# Shaping a minibinder's interface with a STAS domain

The target was a STAS domain-containing protein from Methylocystaceae.

Target sequence: MITVRLPEILDIRAASPLAAELLHARGNPLTIDASDVAKVGTQCIQVLLSAHATWTADGLPLNVAHPSETLLDALETLGIPFTKISEQESAK

Starting binder: SYSLEDMIKIIREIARKYYGVELPDDIAESAADALLKTYLEKGLNPEEVEKLGKNVVKVELKAYEN

Modelled complex:
């Protein structure tokens, strides 16, 4: 089990470092802690979508825990269901 | 079919038309990439591209507001 904590600001400059960090966790069950996310752009959302697809293809769970209201609002605006970035719906 | 450059032009036109702004190059590219990926996945028509583009630009503007 690996846990990755998302930074407060997930803008375009954060996308490559985030993708690299998630890639290092590949091959392991993954929990992403999204409680601190205060700003998120579309490129970082694409990174999360790609990570979930990768873990699904690997047959391993990826779950997003404690998604901030900011992250949930961005997904809703883009029409992306939470299940596209997380295997389980967050309990909160 | 649309290239990334085509989508950047569309995103900039949407930002000007609906939000009255010129996007910085990196933000326009990020928004265009998201729009292009959805277009390729779902085969959006021009009306759907514009509708999604409005929402993509909205997310970017909100992410970068002070």
């Amino acid at each position: 089990m690996i846990t990755v904590r998302l930074p407060e600001i997930l803008d375009i400059r954060a996308a490559s470092p985030l993708a690299a960090e998630l890639l290092h966790a590949r091959g392991n069950p993954l929990t992403i802690d999204a409680s601190d996310v205060a700003k998120v752009g579309t490129q970082c959302i694409q990174v999360l979508l790609s990570a979930h697809a990768t873990w699904t293809a690997d047959g391993l769970p990826l779950n997003v825990a404690h998604p901030s209201e900011t992250l949930l609002d961005a997904l809703e605006t883009l029409g992306i269901p939470f299940t596209k970035i997380s295997e389980q719906e967050s309990a909160k | 079919s649309y290239s990334l450059e085509d989508m950047i032009k569309i995103i900039r036109e949407i930002a000007r038309k609906y939000y009255g702004v010129e996007l910085p190059d990196d933000i326009a590219e990020s928004a265009a990439d998201a729009l292009l990926k959805t277009y390729l996945e779902k085969g959006l028509n021009p009306e759907e591209v514009e509708k999604l583009g409005k929402n993509v630009v909205k997310v970017e503007l909100k992410a970068y507001e002070n």

All structures and binding effects described here were computed, not measured.

## Binder helix 3 and the surface around target L78

The first variant combined V56F and A63Y in helix 3. Binder V56 had rested against target L78, while A63 had grazed target K39, V40 and G41. Introducing the pair greatly decreased predicted affinity, so the starting design remained the running best. No reliable bound arrangement emerged. One or both rings may have been too bulky.

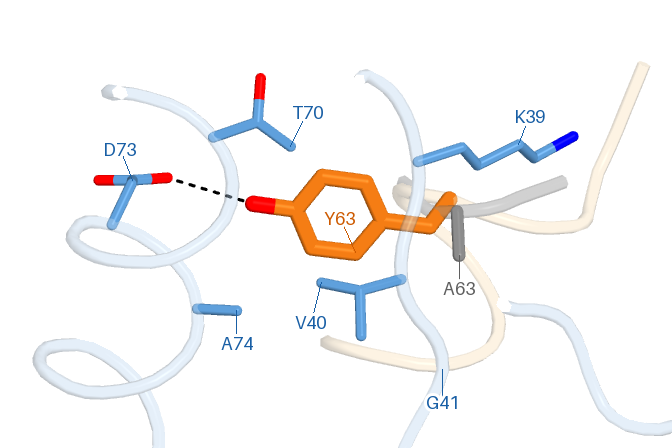
A63Y, with the old side chain in gray, the new one in orange, and target K39, V40, G41, T70, D73 and A74 in blue. Throughout, dashed lines are the polar contacts of just the one model drawn; a bond that most other predictions lack is treated as absent in the text.

Next came V56I and Y64R. V56 had touched target L78, and Y64 had lain against target D11 and hydrogen-bonded to the backbone of target I12. The variant's affinity was expected to stay level with the running best. I56 reached target T42 and L78, whereas R64 only brushed target K39, so gains and losses may have cancelled.

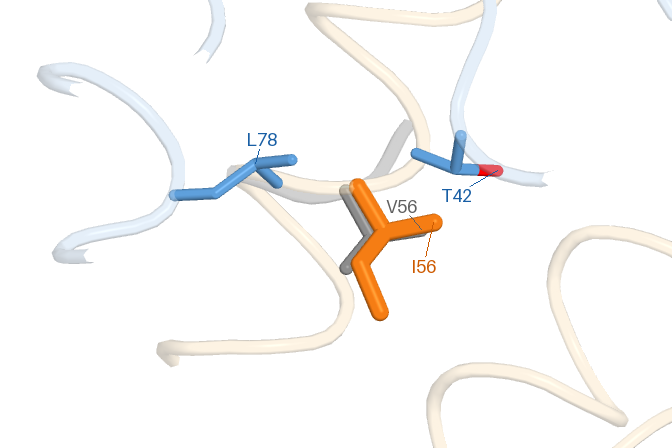
V56I beside target T42 and L78.

V59Y replaced a valine nestled among target T42, T77 and L78, and Y64L replaced the tyrosine at target D11 and I12. Under these mutations, computed affinity went down sharply. The binder could not be placed with confidence. A tyrosine plausibly overfilled the valine's space, although Y64L could have contributed.

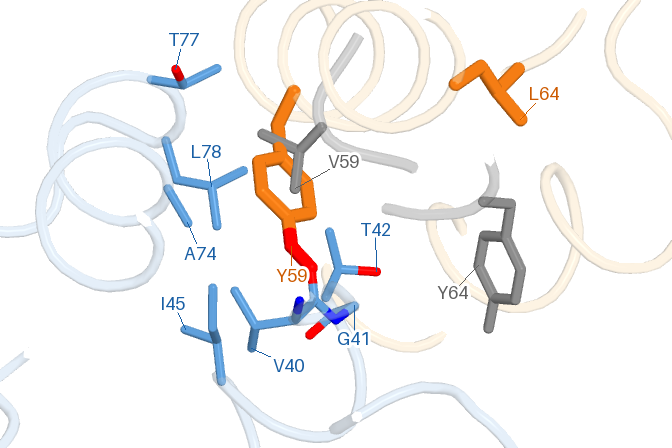
V59Y and Y64L, with target residues including T42, A74, T77 and L78.

## The face formed by binder helices 2 and 3

S30W was paired with N66Y. In helix 2, S30 had touched target I12 and Q43 and hydrogen-bonded to target T42 and the Q43 backbone; the binder's terminal N66 had skimmed target K39. Applied to the running best, the pair was predicted to disfavor binding. The resulting complex was uncertain, perhaps because tryptophan could not fit where serine had sat.

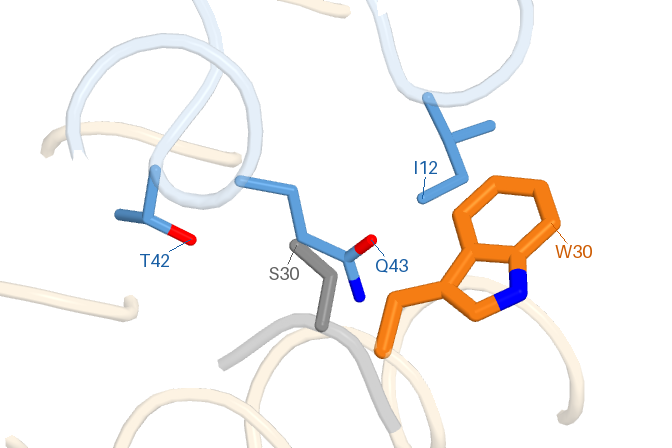
S30W beside target I12, T42 and Q43.

D26E and A34F enlarged two helix 2 residues that had contacted target I12 and Q46, respectively. This variant was modelled to engage the target far more strongly than the running best, and both mutations were carried forward. E26 kept target I12 and added a salt bridge to target R13, while F34 settled against target T42, L78 and I80. Glutamate's longer reach and the ring's burial of hydrophobic surface could each have helped, despite the loss of S30's hydrogen bond to target T42.

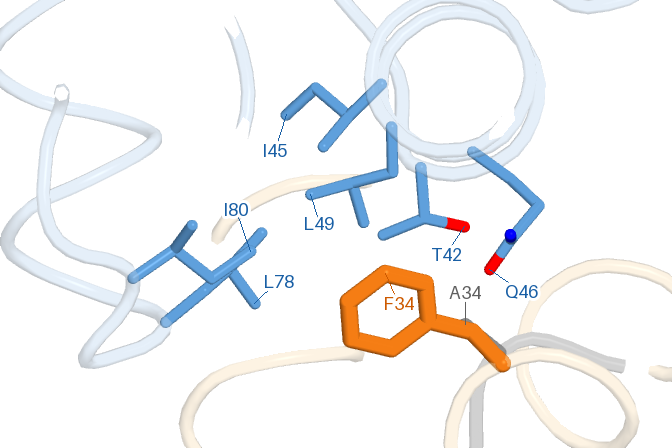
A34F among target T42, I45, Q46, L49, L78 and I80.

On this new background, V56I accompanied Y64N. The valine had met target L78, and the tyrosine target D11 and I12. Introducing them left predicted affinity essentially unchanged. I56 still touched target L78, but N64 made no lasting contact, suggesting that the tyrosine's interactions were dispensable.

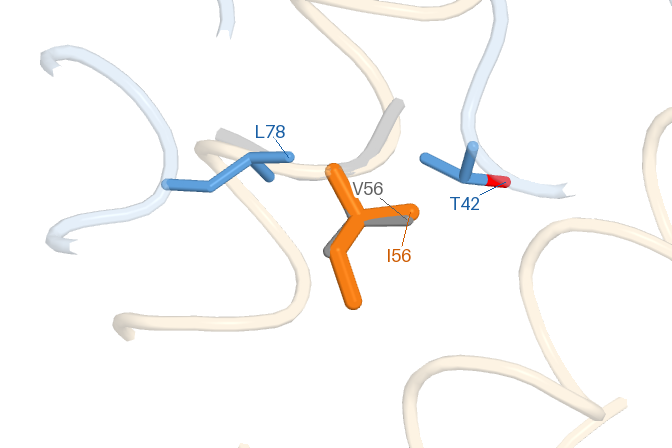
V56I with target T42 and L78.

F34I and V56A trimmed two hydrophobic residues: F34 had covered target T42, L78 and I80, and V56 had shared that leucine. The variant's computed affinity stayed about level with the running best. I34 retained only target T42, A56 made just glancing contact, and E26 lost its salt bridge. Compensation may have come from binder L52, now against target L78, and S30, now hydrogen-bonded to target T42 and the Q43 backbone.

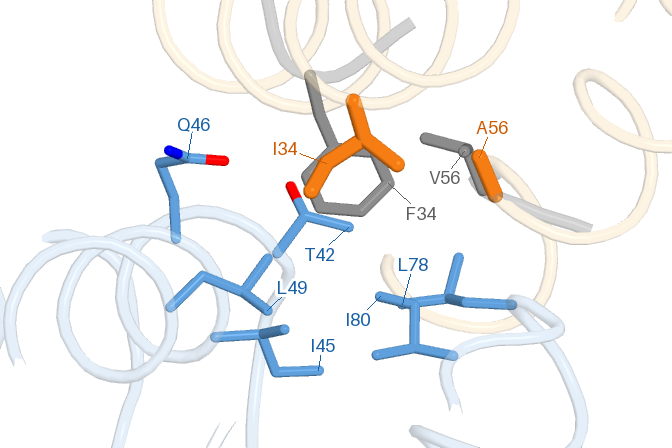
F34I and V56A, with target residues including T42, L78 and I80.

A31G and K37Y changed helix 2 residues that had scarcely reached target T42 and Q46, respectively. Under these mutations, predicted affinity held steady. Y37 leaned on target Q46, G31 remained marginal, and S30 regained its hydrogen bond to target T42. The added contacts apparently counted for little, or were offset by glycine's tendency to loosen helices.

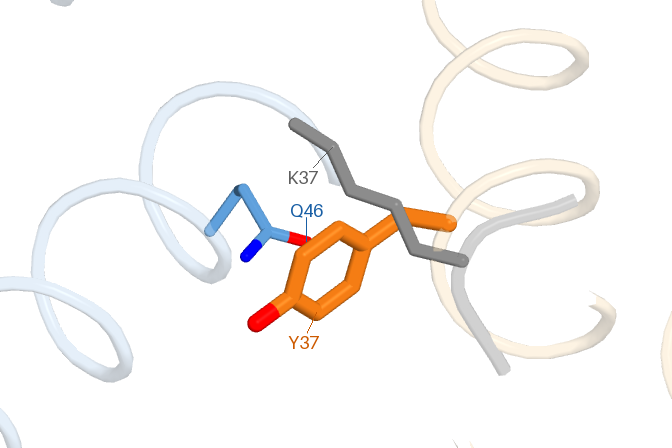
K37Y beside target Q46.

S30A and F34A removed, respectively, a serine hydrogen-bonded to target Q43 and the ring lying on target T42, L78 and I80. Applied to the running best, they strongly disfavored modelled binding. A30 touched target I12 and Q43 and bonded to the latter through its backbone, but A34 reached only target T42. Lost hydrophobic coverage at position 34 seemed the likelier cause.

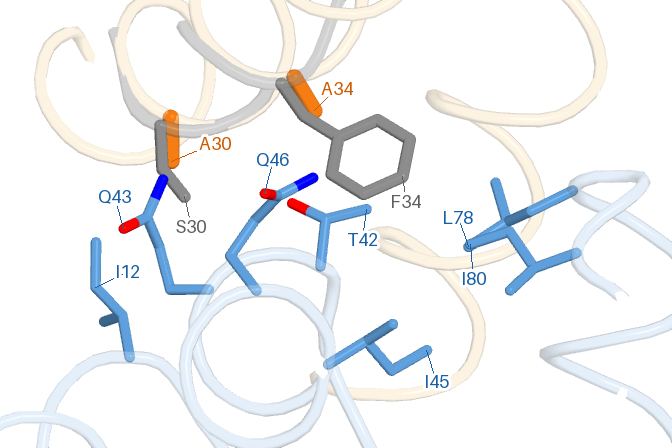
F34A and S30A, with target residues including I12, T42, Q43, L78 and I80.

E26W came with V59S. E26 had contacted target I12 and R13, and V59 had sat among target T42, A74, T77 and L78. The variant was predicted to engage the target less strongly than the running best. W26 kept only target I12, S59 kept only target L78, and binder N55 lost its hold on target T77. New contacts elsewhere, including binder K58 on target T77, apparently could not replace the lost salt bridge and nonpolar packing.

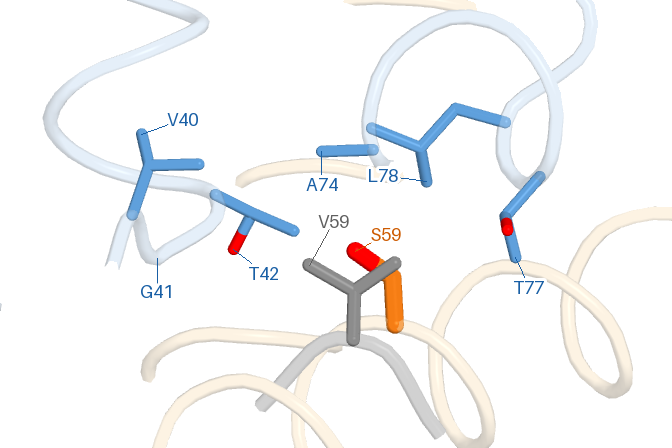
V59S among target V40, G41, T42, A74, T77 and L78.

## Binder position 30, opposite target I12 and Q43

S30V and T38M both lay in helix 2, where S30 had hydrogen-bonded to target Q43 and T38 had lacked a consistent target contact. Introducing them increased predicted affinity, and this variant became the running best. V30 fitted against target I12 and Q43, while M38 lightly touched target Q46 and L49. A compact hydrophobic residue plausibly suited the target's isoleucine, but the two contributions were not separated.

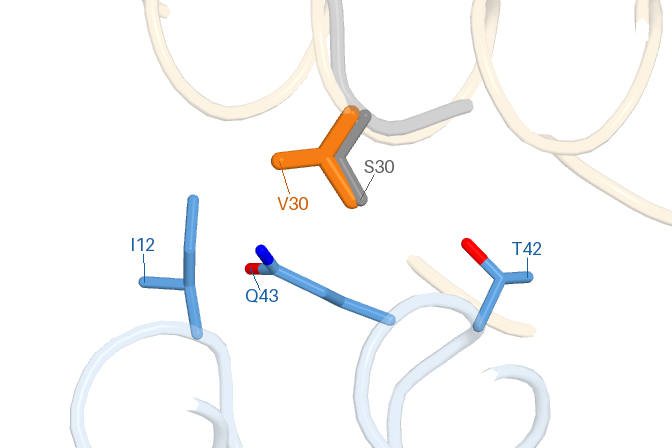
S30V beside target I12, T42 and Q43.

V30L lengthened that valine at target I12 and Q43, while E60H replaced a helix 3 glutamate hydrogen-bonded to both the side chain and backbone of target T42. The variant's expected affinity sank far below the running best. No dependable binding mode was found. Crowding by leucine, loss of glutamate's hydrogen bonds, or both could have been responsible.

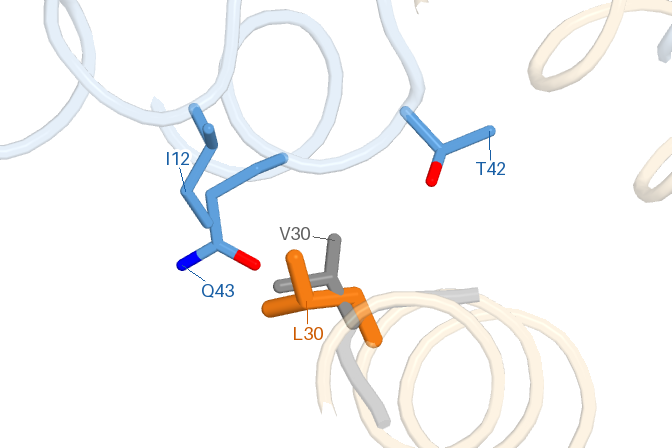
V30L with target I12, T42 and Q43.

V30A shortened the same valine, and N66P changed the terminal residue that had grazed target K39. Under this pair, computed affinity held steady. A30 preserved contact with target I12 and Q43 and added a hydrogen bond from its backbone to the latter; P66 stayed peripheral. Alanine thus appeared adequate here, which pointed further to F34A in the earlier double-alanine variant.

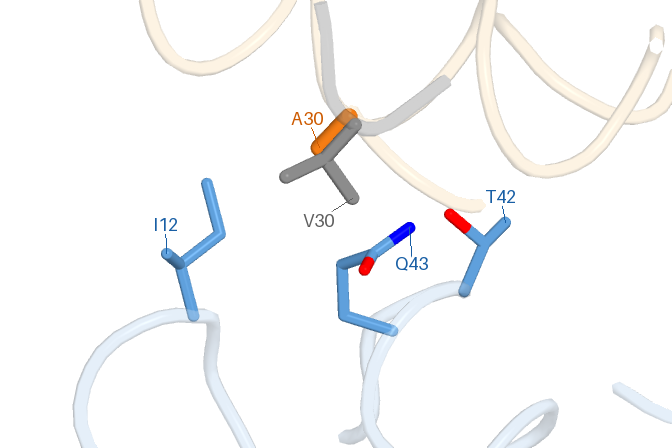
V30A beside target I12, T42 and Q43.

V30N put a polar amide at the same site, alongside N55H in helix 3. N55 had rested on target T77 and hydrogen-bonded to its backbone. Applied to the running best, the mutations were predicted to disfavor binding heavily. N30 kept only target I12, H55 touched target T77 without the hydrogen bond, and V59 lost target A74. Both helices may therefore have fitted less well.

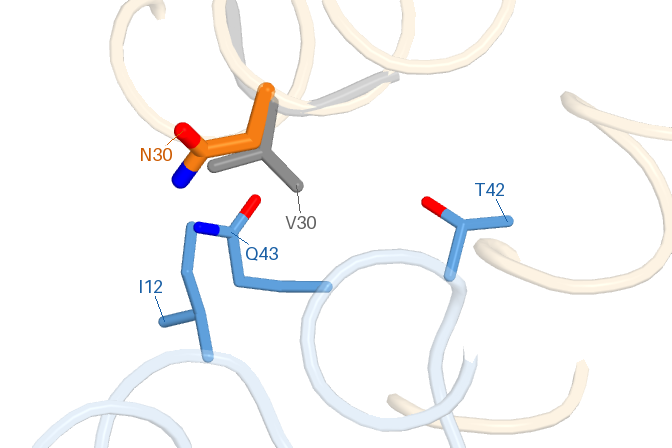
V30N with target I12, T42 and Q43.

## Along the length of binder helix 2

E26W was next combined with A31N. E26 had touched target I12 and paired with target R13, while A31 had just reached target T42. The variant was modelled to engage the target far less strongly than the running best. W26 retained target I12 without the salt bridge, and N31 remained marginal. Losing the charge pair may have mattered, but it had also vanished harmlessly with F34I and V56A, so tryptophan's bulk or asparagine's poor helix propensity could have contributed.

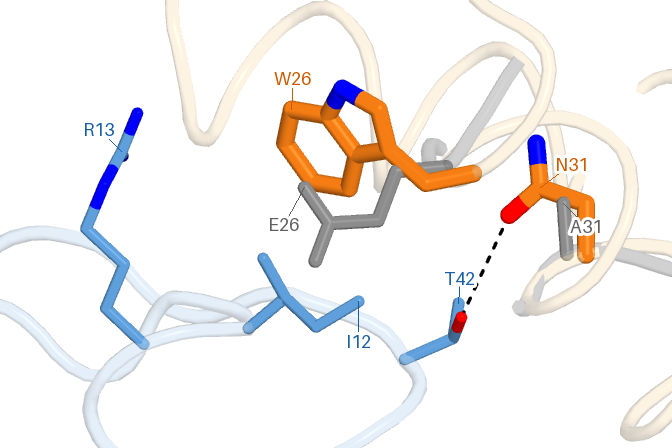
E26W and A31N beside target I12, R13 and T42.

K42R and E65R followed. Binder K42 had skimmed target G79, and E65, in the binder's tail, had hydrogen-bonded to target K39 through its own backbone. Introducing both left predicted affinity about the same. R42 gained a hydrogen bond to the backbone of target G79, apparently of little value. R65 kept the bond to target K39, as a backbone interaction can even when the side chain's charge is reversed.

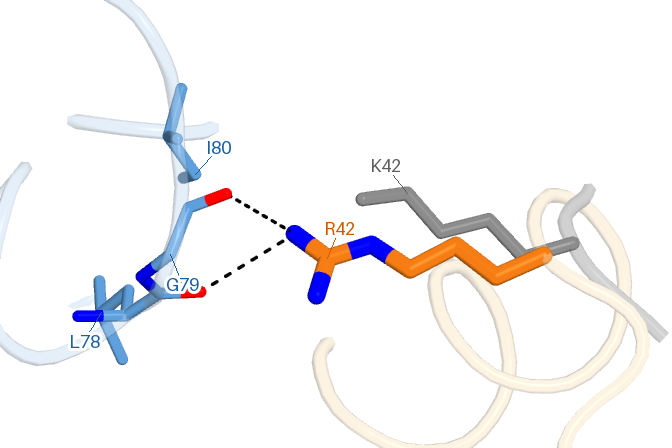
Binder K42R beside target L78, G79 and I80.

I27V shortened a residue that had brushed target I12, while F34S replaced the ring, which in this running best lay on target T42, Q46 and L78. The variant's computed affinity fell far below the running best. V27 settled on target I12 and S34 hydrogen-bonded to target T42, but binder K37 lost target Q46. A hydrogen bond seemed a poor substitute for hydrophobic bulk at position 34.

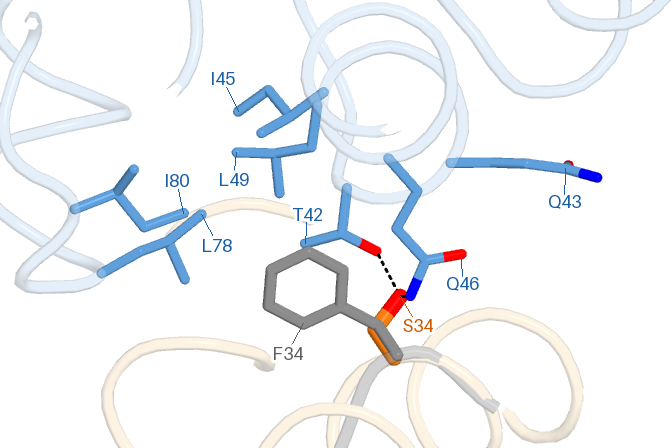
F34S among target residues including T42, Q46, L78 and I80.

V30Q and K42L replaced the valine against target I12 and Q43 and the lysine near target G79. Under these mutations, predicted affinity went down. Q30 kept both of the valine's partners, and L42 had no stable target contact. These small contact changes did not explain the decline, though glutamine may have been too long for the site.

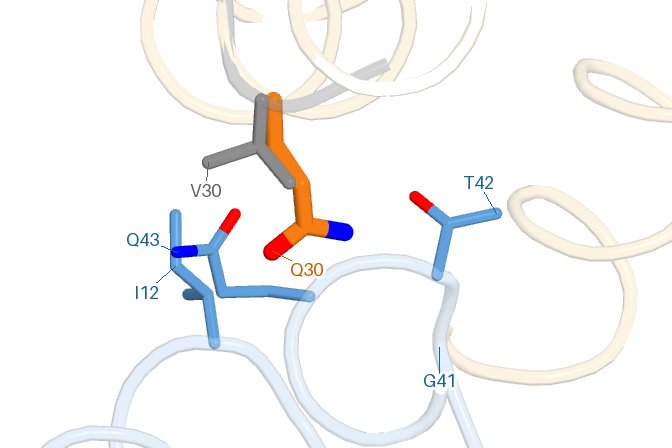
V30Q beside target I12, G41, T42 and Q43.

## What this target wants from a binder

The best design overall carried D26E, S30V, A34F and T38M. It had a confidently modelled interface and was predicted to bind far better than the start.

Final binder: SYSLEDMIKIIREIARKYYGVELPDEIAEVAADFLLKMYLEKGLNPEEVEKLGKNVVKVELKAYEN

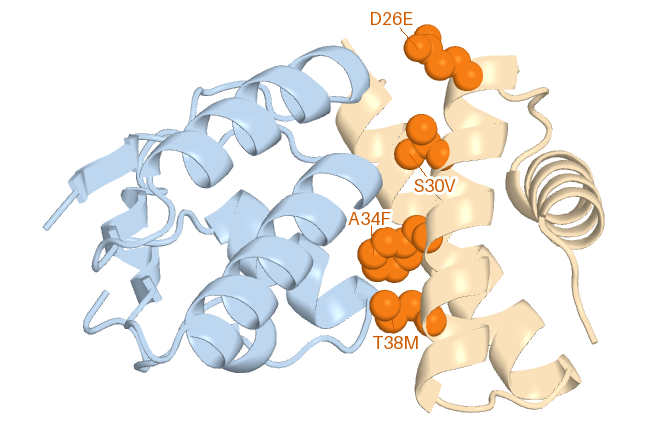
The final complex, with the target in pale blue, the binder in pale orange, and side chains that differ from the start as orange spheres.

Because every variant held two mutations, preferences at single positions remained inferences. On binder helix 2, the predictions favored a substantial hydrophobic residue at 34, facing target T42, Q46 and L78: phenylalanine served, and isoleucine was tolerated. They favored a compact valine or alanine at 30, against target I12 and Q43, and glutamate at 26, within reach of target R13. Binder K37 on target Q46 and a salt bridge from binder E41 to target K84 extended this face.

On binder helix 3, the predictions favored keeping V59 against target A74, T77 and L78, together with the hydrogen bonds from N55 to target T77 and from E60 to target T42. Position 56 accepted alanine, valine or isoleucine, while position 64 and the tail tolerated several changes.

The binder changes to avoid, judging from the variants with weaker predicted binding, were alanine or serine at 34, residues longer than valine at 30, tryptophan at 26, aromatic rings at 56, 59 or 63, serine at 59, and histidine in place of the hydrogen-bonding residues at 55 and 60.